A surface that mixes exposed hydrocarbon with carboxylates poses a chemical problem: a binder must cover the greasy side chains without stranding the charges beside them. This largely helical site, on a response regulator from Pedobacter, set isoleucines and valines among aspartates and glutamates.

Target sequence: MNKRILTIEDDPDILAILEIVFQEEGFEFISNSKGMTADEITLVHPDLVLLDVRIFGFEKTGAQICKELKQNAETRNLPIILLSAEQNLAQLAEACGADHYINKPFDIDDVVKVVNQFAS

Starting nanobody: QVQLQESGGGLVQPGGSLRLSCAASGSTFSINVMGWYRQDPGKGRELVALISNEVLYYYAGSVKGRFTISRDNAKNTVYLEMSSLKPEDTAVYYCNAEVRTHPGGYEYFWGQGTQVTVSS

Predicted complex (target, then binder):
């Protein structure tokens, strides 16, 4: 049962560590460091999305992308976990319909626990 | 292209401590992540700890709070300080390096292993 985890995050160290850990947990790991549209995410067919709110150089925030995914019938049930240092992350998550959120800085172990909770 | 040499294993009583070292040589500038795995005879290798170039780290739940991974980039050496050792920590410990070969591509290099034995 290899669930597919898509991580949209521009920090290369976070991506490198998560790739190894998620593969050890039996997940298929797919990453993107530049940002993805809702349509591009849909084409990946992920089982869960870890989504940074601030995506350097991209046209939309992670909260905007999350809202678009939750408004589309095809992706409405896709688990989306926001990652952010934003002070208002709880409010952003509620407003865009995210299933969970994790404040930066975070322990990698906590991210893995949340992913296991929502992708299993 | 990357050679890894572990040292510091040995026999220790429960509750004891050991410090493992892994020196990397060769094309070390391309190393992305280093870590420690362990293996009992007849079982698969188990991830123990990881460290990135930017000091992000991960610990398996079974060793969190007892083991500390660290890295000396000037010496291309990674360390695993193990404390409060238990009989279930008995294993061959392998150093591992993830080396970036091209965008999105990685290769893994392994040391020959060092035995840690915890017995009363």
């Amino acid at each position: 049962m290899n669930k597919r985890i898509l991580t949209i995050e521009d920090d290369p160290d976070i991506l490198a560590i998560l790739e190894i850990v998620f593969q050890e947990e039996g997940f298929e790991f797919i990453s993107n460091s530049k940002g993805m549209t809702a349509d591009e995410i849909t084409l990946v067919h992920p089982d869960l999305v870890l989504l940074d709110v601030r995506i350097f150089g991209f046209e939309k925030t992670g909260a905007q992308i999350c809202k678009e995914l939750k408004q589309n019938a095809e992706t409405r049930n896709l688990p989306i976990i926001l990652l952010s240092a934003e002070q208002n992350l709880a409010q952003l998550a509620e407003a865009c319909g995210a299933d969970h959120y994790i404040n930066k800085p975070f322990d990698i172990d906590d991210v893995v626990k949340v992913v296991n909770q929502f992708a299993s | 292209q990357v050679q890894l040499q572990e040292s510091g294993g040995g026999l220790v009583q429960p509750g004891g401590s050991l410090r493992l070292s892994c020196a990397a040589s060769g094309s070390t500038f391309s190393i992305n992540v280093m870590g420690w795995y362990r293996q009992d005879p007849g079982k698969g290798r188990e991830l123990v700890a990881l460290i990135s170039n930017e000091v992000l780290y991960y610990y398996a739940g079974s060793v969190k709070g007892r083991f500390t991974i660290s890295r000396d980039n000037a010496k291309n050496t990674v360390y695993l300080e193990m404390s409060s050792l238990k009989p279930e920590d008995t294993a061959v410990y392998y150093c591992n390096a993830e080396v970036r070969t091209h965008p999105g591509g990685y290769e893994y290099f392994w040391g020959q292993g060092t035995q840690v034995t915890v017995s009363s």

Numbering ran sequentially along each chain, without an antibody scheme. All structures and outcomes here were computed predictions, untested by experiment. Each variant was built from and compared with the best design so far, called the parent.

## Variant 1: L50W, E54H, L56N

In the binder's CDR2, L50 lay against target I17 and I20, E54 against D13, and L56 against D13 and I14. Replacing them with tryptophan, histidine and asparagine was predicted to destabilize the complex severely. No reliable binding geometry emerged, leaving the responsible replacement unidentified.

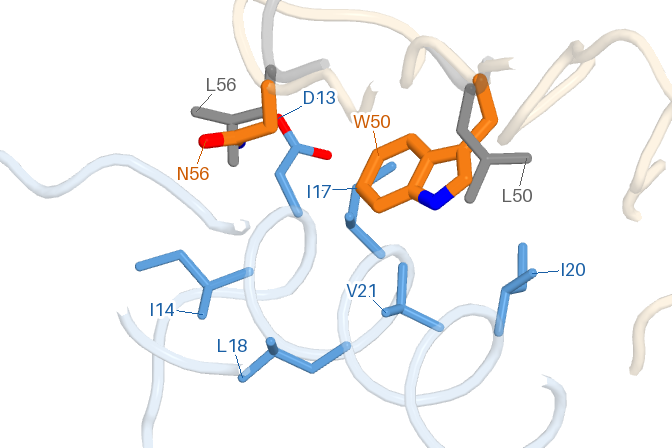
L50W and L56N, laid onto the parent's pose near target D13, I14, I17 and I20, with old side chains gray, new ones orange and target residues blue. These views use one predicted model apiece and draw its polar contacts as dashes; the text follows the consensus of the predictions, so the two can differ.

## Variant 2: S52G, Y57L

Binder S52 touched target D13 and I17, while Y57, also in CDR2, grazed I108. The predicted effect of glycine and leucine here was strongly negative. The binder's position became uncertain, perhaps because glycine loosened the loop.

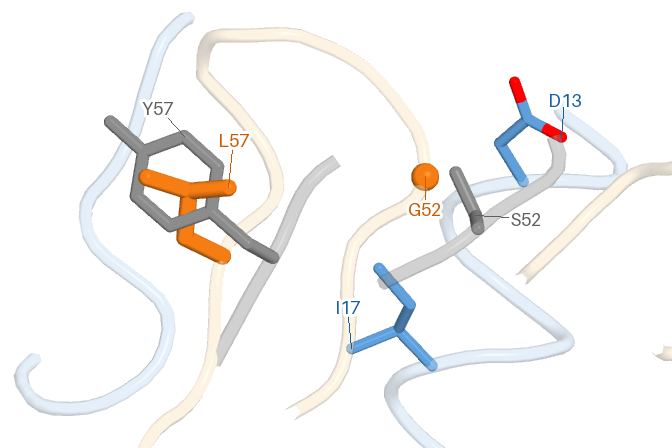
S52G and Y57L with target D13 and I17.

## Variant 3: L50M, S52Y, Y57M

Methionines replaced binder L50 and Y57, and tyrosine replaced S52, which shared target I17 with L50. This variant underperformed badly in silico and could not be placed reliably. An aromatic ring may have been too large for the serine's space.

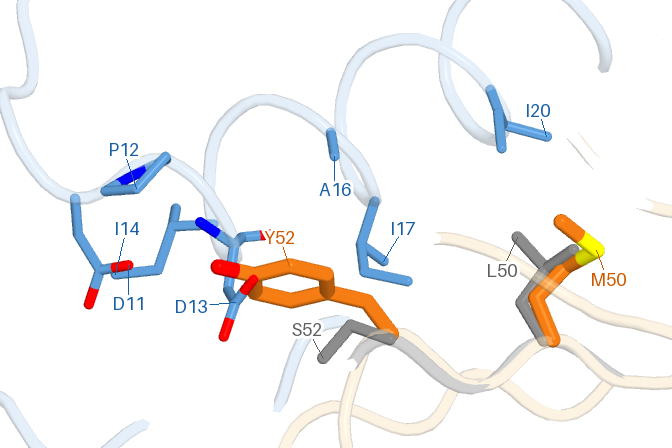
S52Y and L50M, laid onto the parent's pose near target D13, I17 and I20.

## Variant 4: V33I, L56V

V33, in the binder's CDR1, covered target A16, I17 and I20; it gained a carbon, while L56, beside D13 and I14, lost one. The variant was predicted to bind far more weakly, with no settled orientation. Both positions stayed hydrophobic, suggesting that shape also mattered.

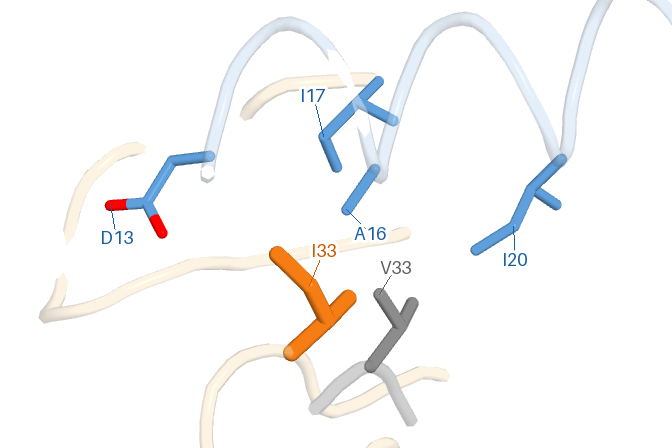
V33I with target D13, A16, I17 and I20.

## Variant 5: L50N, E54L, Y106R

Binder L50, on the target's isoleucines, became polar, and E54, next to D13, became nonpolar. Arginine replaced CDR3's Y106, which brushed target E19. Together these were predicted to weaken binding greatly. No dependable model resulted; asparagine may have been a poor cover for hydrocarbon.

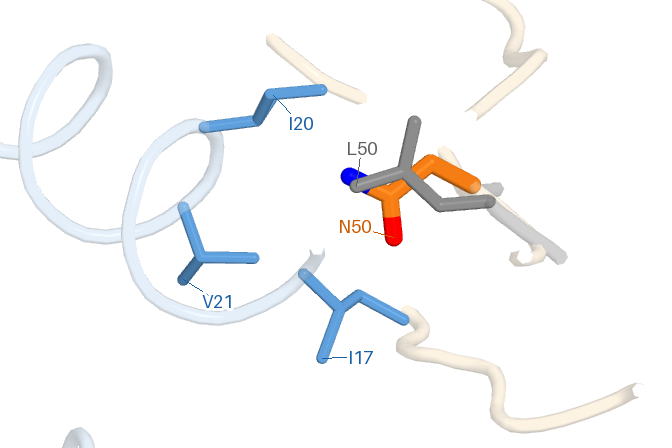
L50N with target I17, I20 and V21.

## Variant 6: S52T, V55G, L56R

Binder S52 and L56 both touched target D13, whereas V55 made no lasting contact. With threonine at 52, glycine at 55 and arginine at 56, the variant underperformed in silico. Its placement was uncertain, and the three effects could not be separated.

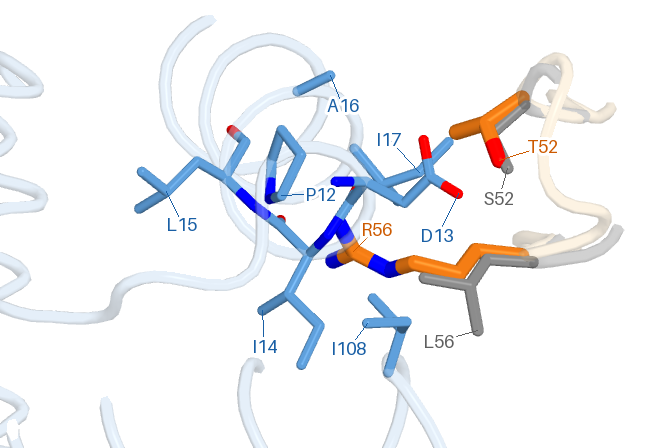
L56R and S52T, laid onto the parent's pose near target D13, I14 and I17.

## Variant 7: L50F

Phenylalanine alone replaced the binder leucine resting on target I17 and I20. The predicted effect was large and negative, and no trustworthy arrangement remained. Since the ring was also hydrophobic, the position probably depended on leucine's particular size and branching.

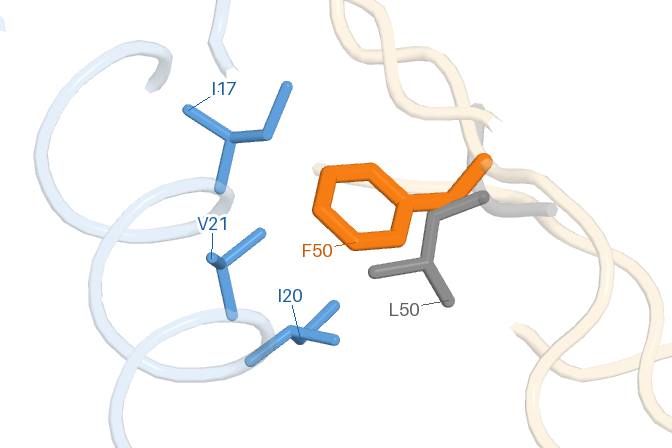
L50F with target I17, I20 and V21.

## Variant 8: V33P, L56E, Y108F

Binder V33, over target A16, I17 and I20, became proline, and L56, by D13 and I14, became glutamate. Binder Y108, which skimmed I20 and Q23 from CDR3, lost its hydroxyl. The combination was predicted to destabilize the complex greatly and gave no clear geometry. Backbone strain from proline and repulsion from D13 were both plausible causes.

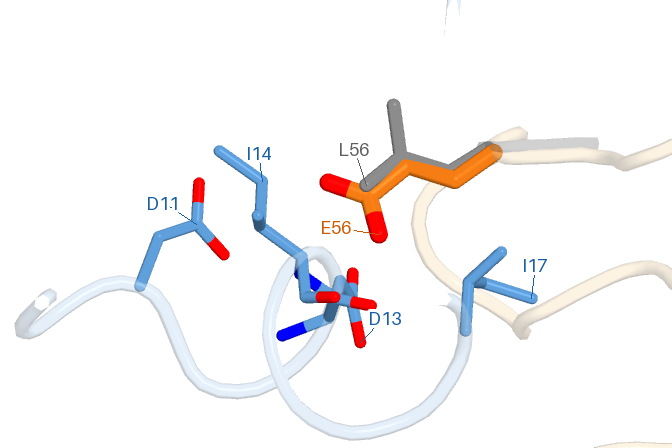
L56E, laid onto the parent's pose near target D11, D13, I14 and I17.

## Variant 9: L50Q, S52V, Y57W

Glutamine and valine replaced binder L50 and S52, both on target I17, and tryptophan replaced the peripheral Y57. Much weaker binding was predicted, without a credible docked structure. Exchanging the polar and nonpolar characters of 50 and 52 may have mismatched both.

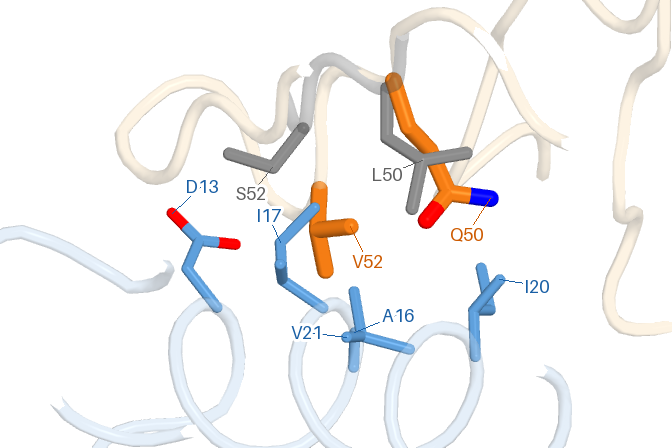
L50Q and S52V, laid onto the parent's pose near target D13, I17 and I20.

## Variant 10: L50G, S52D, Y58K

Binder L50 lost its side chain, and S52, beside target D13, became acidic. Lysine replaced CDR2's Y58, which lay on target V21, I108 and D109. The variant fell far below the parent in silico and found no consistent orientation. Lost hydrophobic cover and added repulsion could each have contributed.

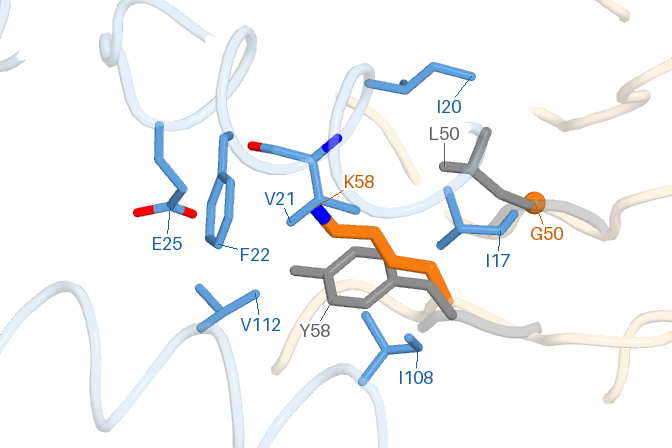
Y58K and L50G, laid onto the parent's pose near target I17, I20, V21 and I108.

## Variant 11: E54R

Binder E54 held its carboxylate close to that of target D13. Arginine in its place was predicted to strengthen binding greatly, and this variant became the parent. R54 formed a salt bridge with D13, and binder S52 gained a hydrogen bond to the same aspartate, although V33 left target A16. Turning repulsion into attraction probably explained the gain.

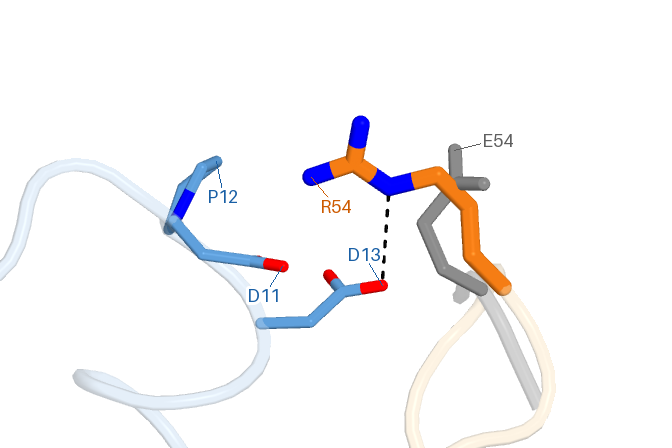
E54R with target D11, P12 and D13.

## Variant 12: L56R, E98H, H102R

Binder L56 now touched target D13, I14, I17 and I108. In CDR3, E98 grazed A16 and I20, and H102 had no regular partner. With arginines at 56 and 102 and histidine at 98, the variant was predicted to bind more tightly, and all three were carried forward.

R56 made a salt bridge with target D11 while still lying along D13 and I14, H98 settled on I20, and R102 remained free. Binder R54 gained a backbone hydrogen bond to D13, V33 regained A16, and L50 lost I17. A more positive binder plausibly suited the acidic site, though no replacement was isolated.

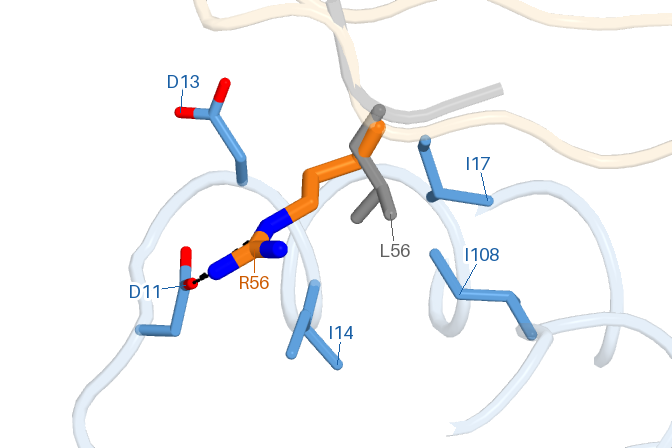
L56R with target D11, D13, I14, I17 and I108.

## Variant 13: S52T

Binder S52, hydrogen-bonded to target D13 and touching I17, gained a methyl group. This was predicted to weaken binding sharply. T52 kept the serine's contacts, but binder V33 lost target A16 and I17. The extra branch may have disturbed neighbouring packing, which could also have hurt variant 6.

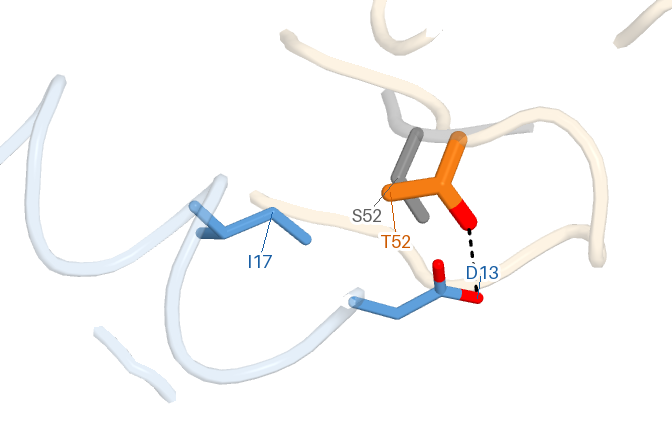
S52T with target D13 and I17.

## Variant 14: N32F, Y57L, Y58M

Binder N32, in CDR1, brushed target A16; Y57 brushed I17 and I108; and Y58 covered V21, I108 and D109. With phenylalanine, leucine and methionine respectively, the predicted effect was strongly negative.

F32 reached target A16 and I20, M58 moved onto I17, F106, D107 and I108, and binder Y37 gained a hydrogen bond to E24. However, binder V33 lost I17, and framework K64 lost its salt bridge with D109. These losses may have outweighed the new contacts.

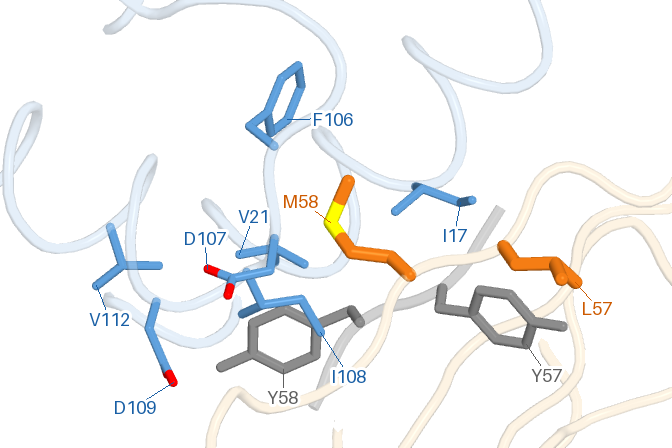
Y58M and Y57L with target I17, V21, F106, I108 and D109.

## Variant 15: Y57A, Y58F, Y106L

Three binder tyrosines changed: the peripheral Y57, Y58 on target V21, I108 and D109, and Y106, now resting on E19. Predicted binding was essentially unchanged, and the parent was kept.

The binder shifted, bringing F58 against target D13, I14, I17, F106 and I108, and L106 against E19 and I20, while A57 had no stable contact. Binder Y37 again reached E24, but L50 lost I20 and S52 lost I17. Gains and losses apparently balanced.

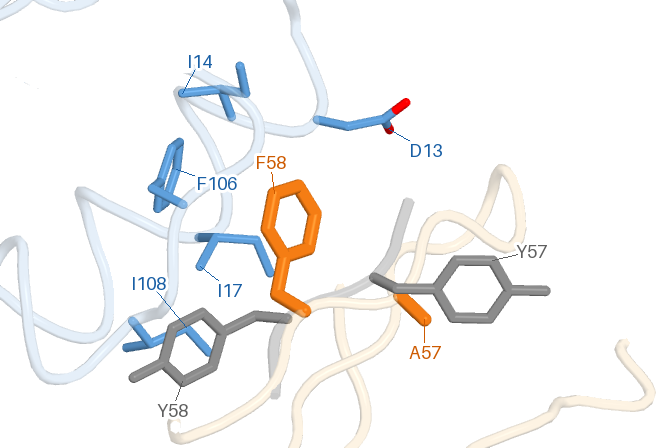
Y58F and Y57A, with the parent laid onto the new pose, near target D13, I14, I17, F106 and I108.

## Variant 16: P103S, Y108Q

In the binder's CDR3, P103 had no persistent contact, and Y108 only skimmed target Q23. Serine and glutamine there were predicted to stabilize the complex, and both were retained. Neither engaged the target steadily; binder Y37 gained a hydrogen bond to E24, and V33 lost A16. The contacts did not explain the gain, since that bond had also appeared in variants 14 and 15.

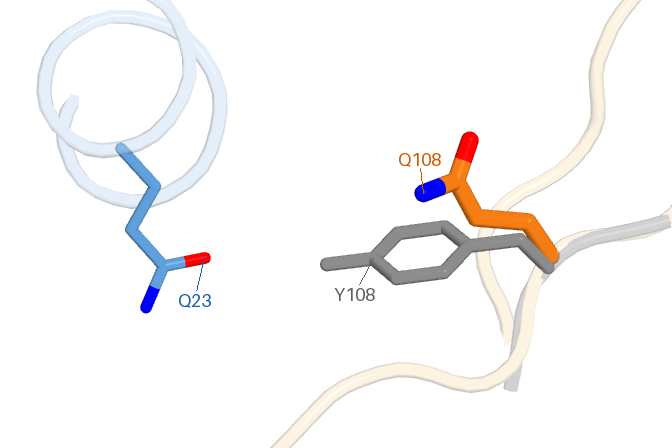
Y108Q with target Q23.

## Variant 17: L50G, R54Y

Binder L50, on target I20, became glycine, and R54, against D13, became tyrosine. The variant was predicted to bind much more weakly and had no reliable placement. Losing hydrophobic cover, positive charge, or both was the likely cause.

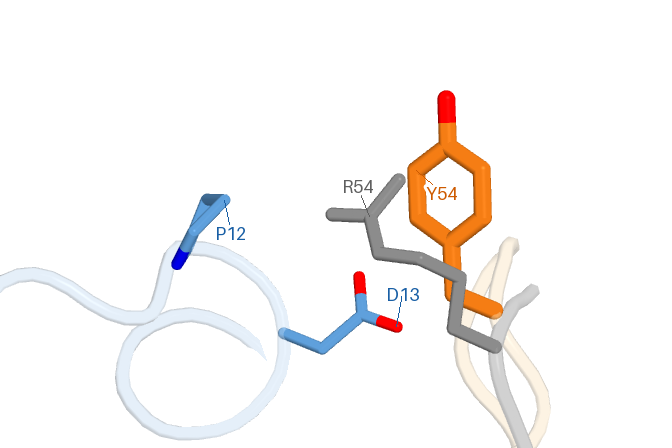
R54Y with target P12 and D13.

## What the target favored

Variant 16 was the best design overall, far outperforming the start in silico with a confidently modelled interface. It carried E54R, L56R, E98H, H102R, P103S and Y108Q.

Final sequence: QVQLQESGGGLVQPGGSLRLSCAASGSTFSINVMGWYRQDPGKGRELVALISNRVRYYYAGSVKGRFTISRDNAKNTVYLEMSSLKPEDTAVYYCNAHVRTRSGGYEQFWGQGTQVTVSS

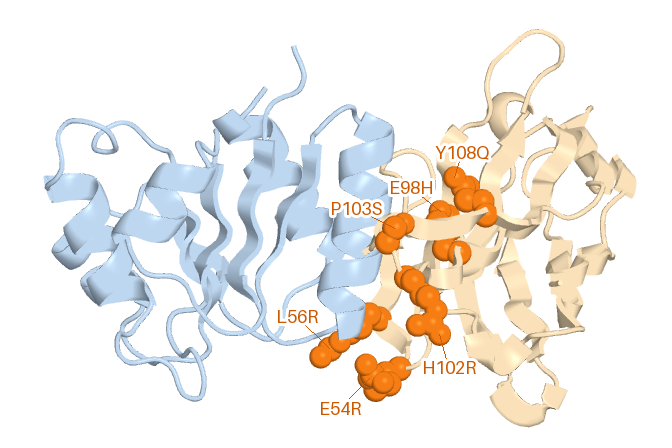
The final complex, with the target pale blue, the binder pale orange and side chains that differ from the start as orange spheres.

The predictions favored a closely fitted hydrophobic centre. Binder V33, L50 and H98 covered target I20, while Y58 spanned I17, V21, I108 and V112. Leucine was the favored choice at 50, and only an aromatic replacement at 58 appeared in a variant that matched its parent. Position 52 favored a small serine that could hydrogen-bond to target D13.

Around that centre, the predictions favored positive charges and hydrogen-bond donors facing the target's acids. R54 against D13 had the clearest support, although its final contacts were packing and a backbone hydrogen bond. Binder R56 paired with D11, K64 with D107, D109 and D110, R100 with E19, and Y37 with E24, though none of these was tested alone.

The predictions argued against acidic side chains near target D13, extra bulk at binder 50 or 52 and, less directly, small or polar residues at 50.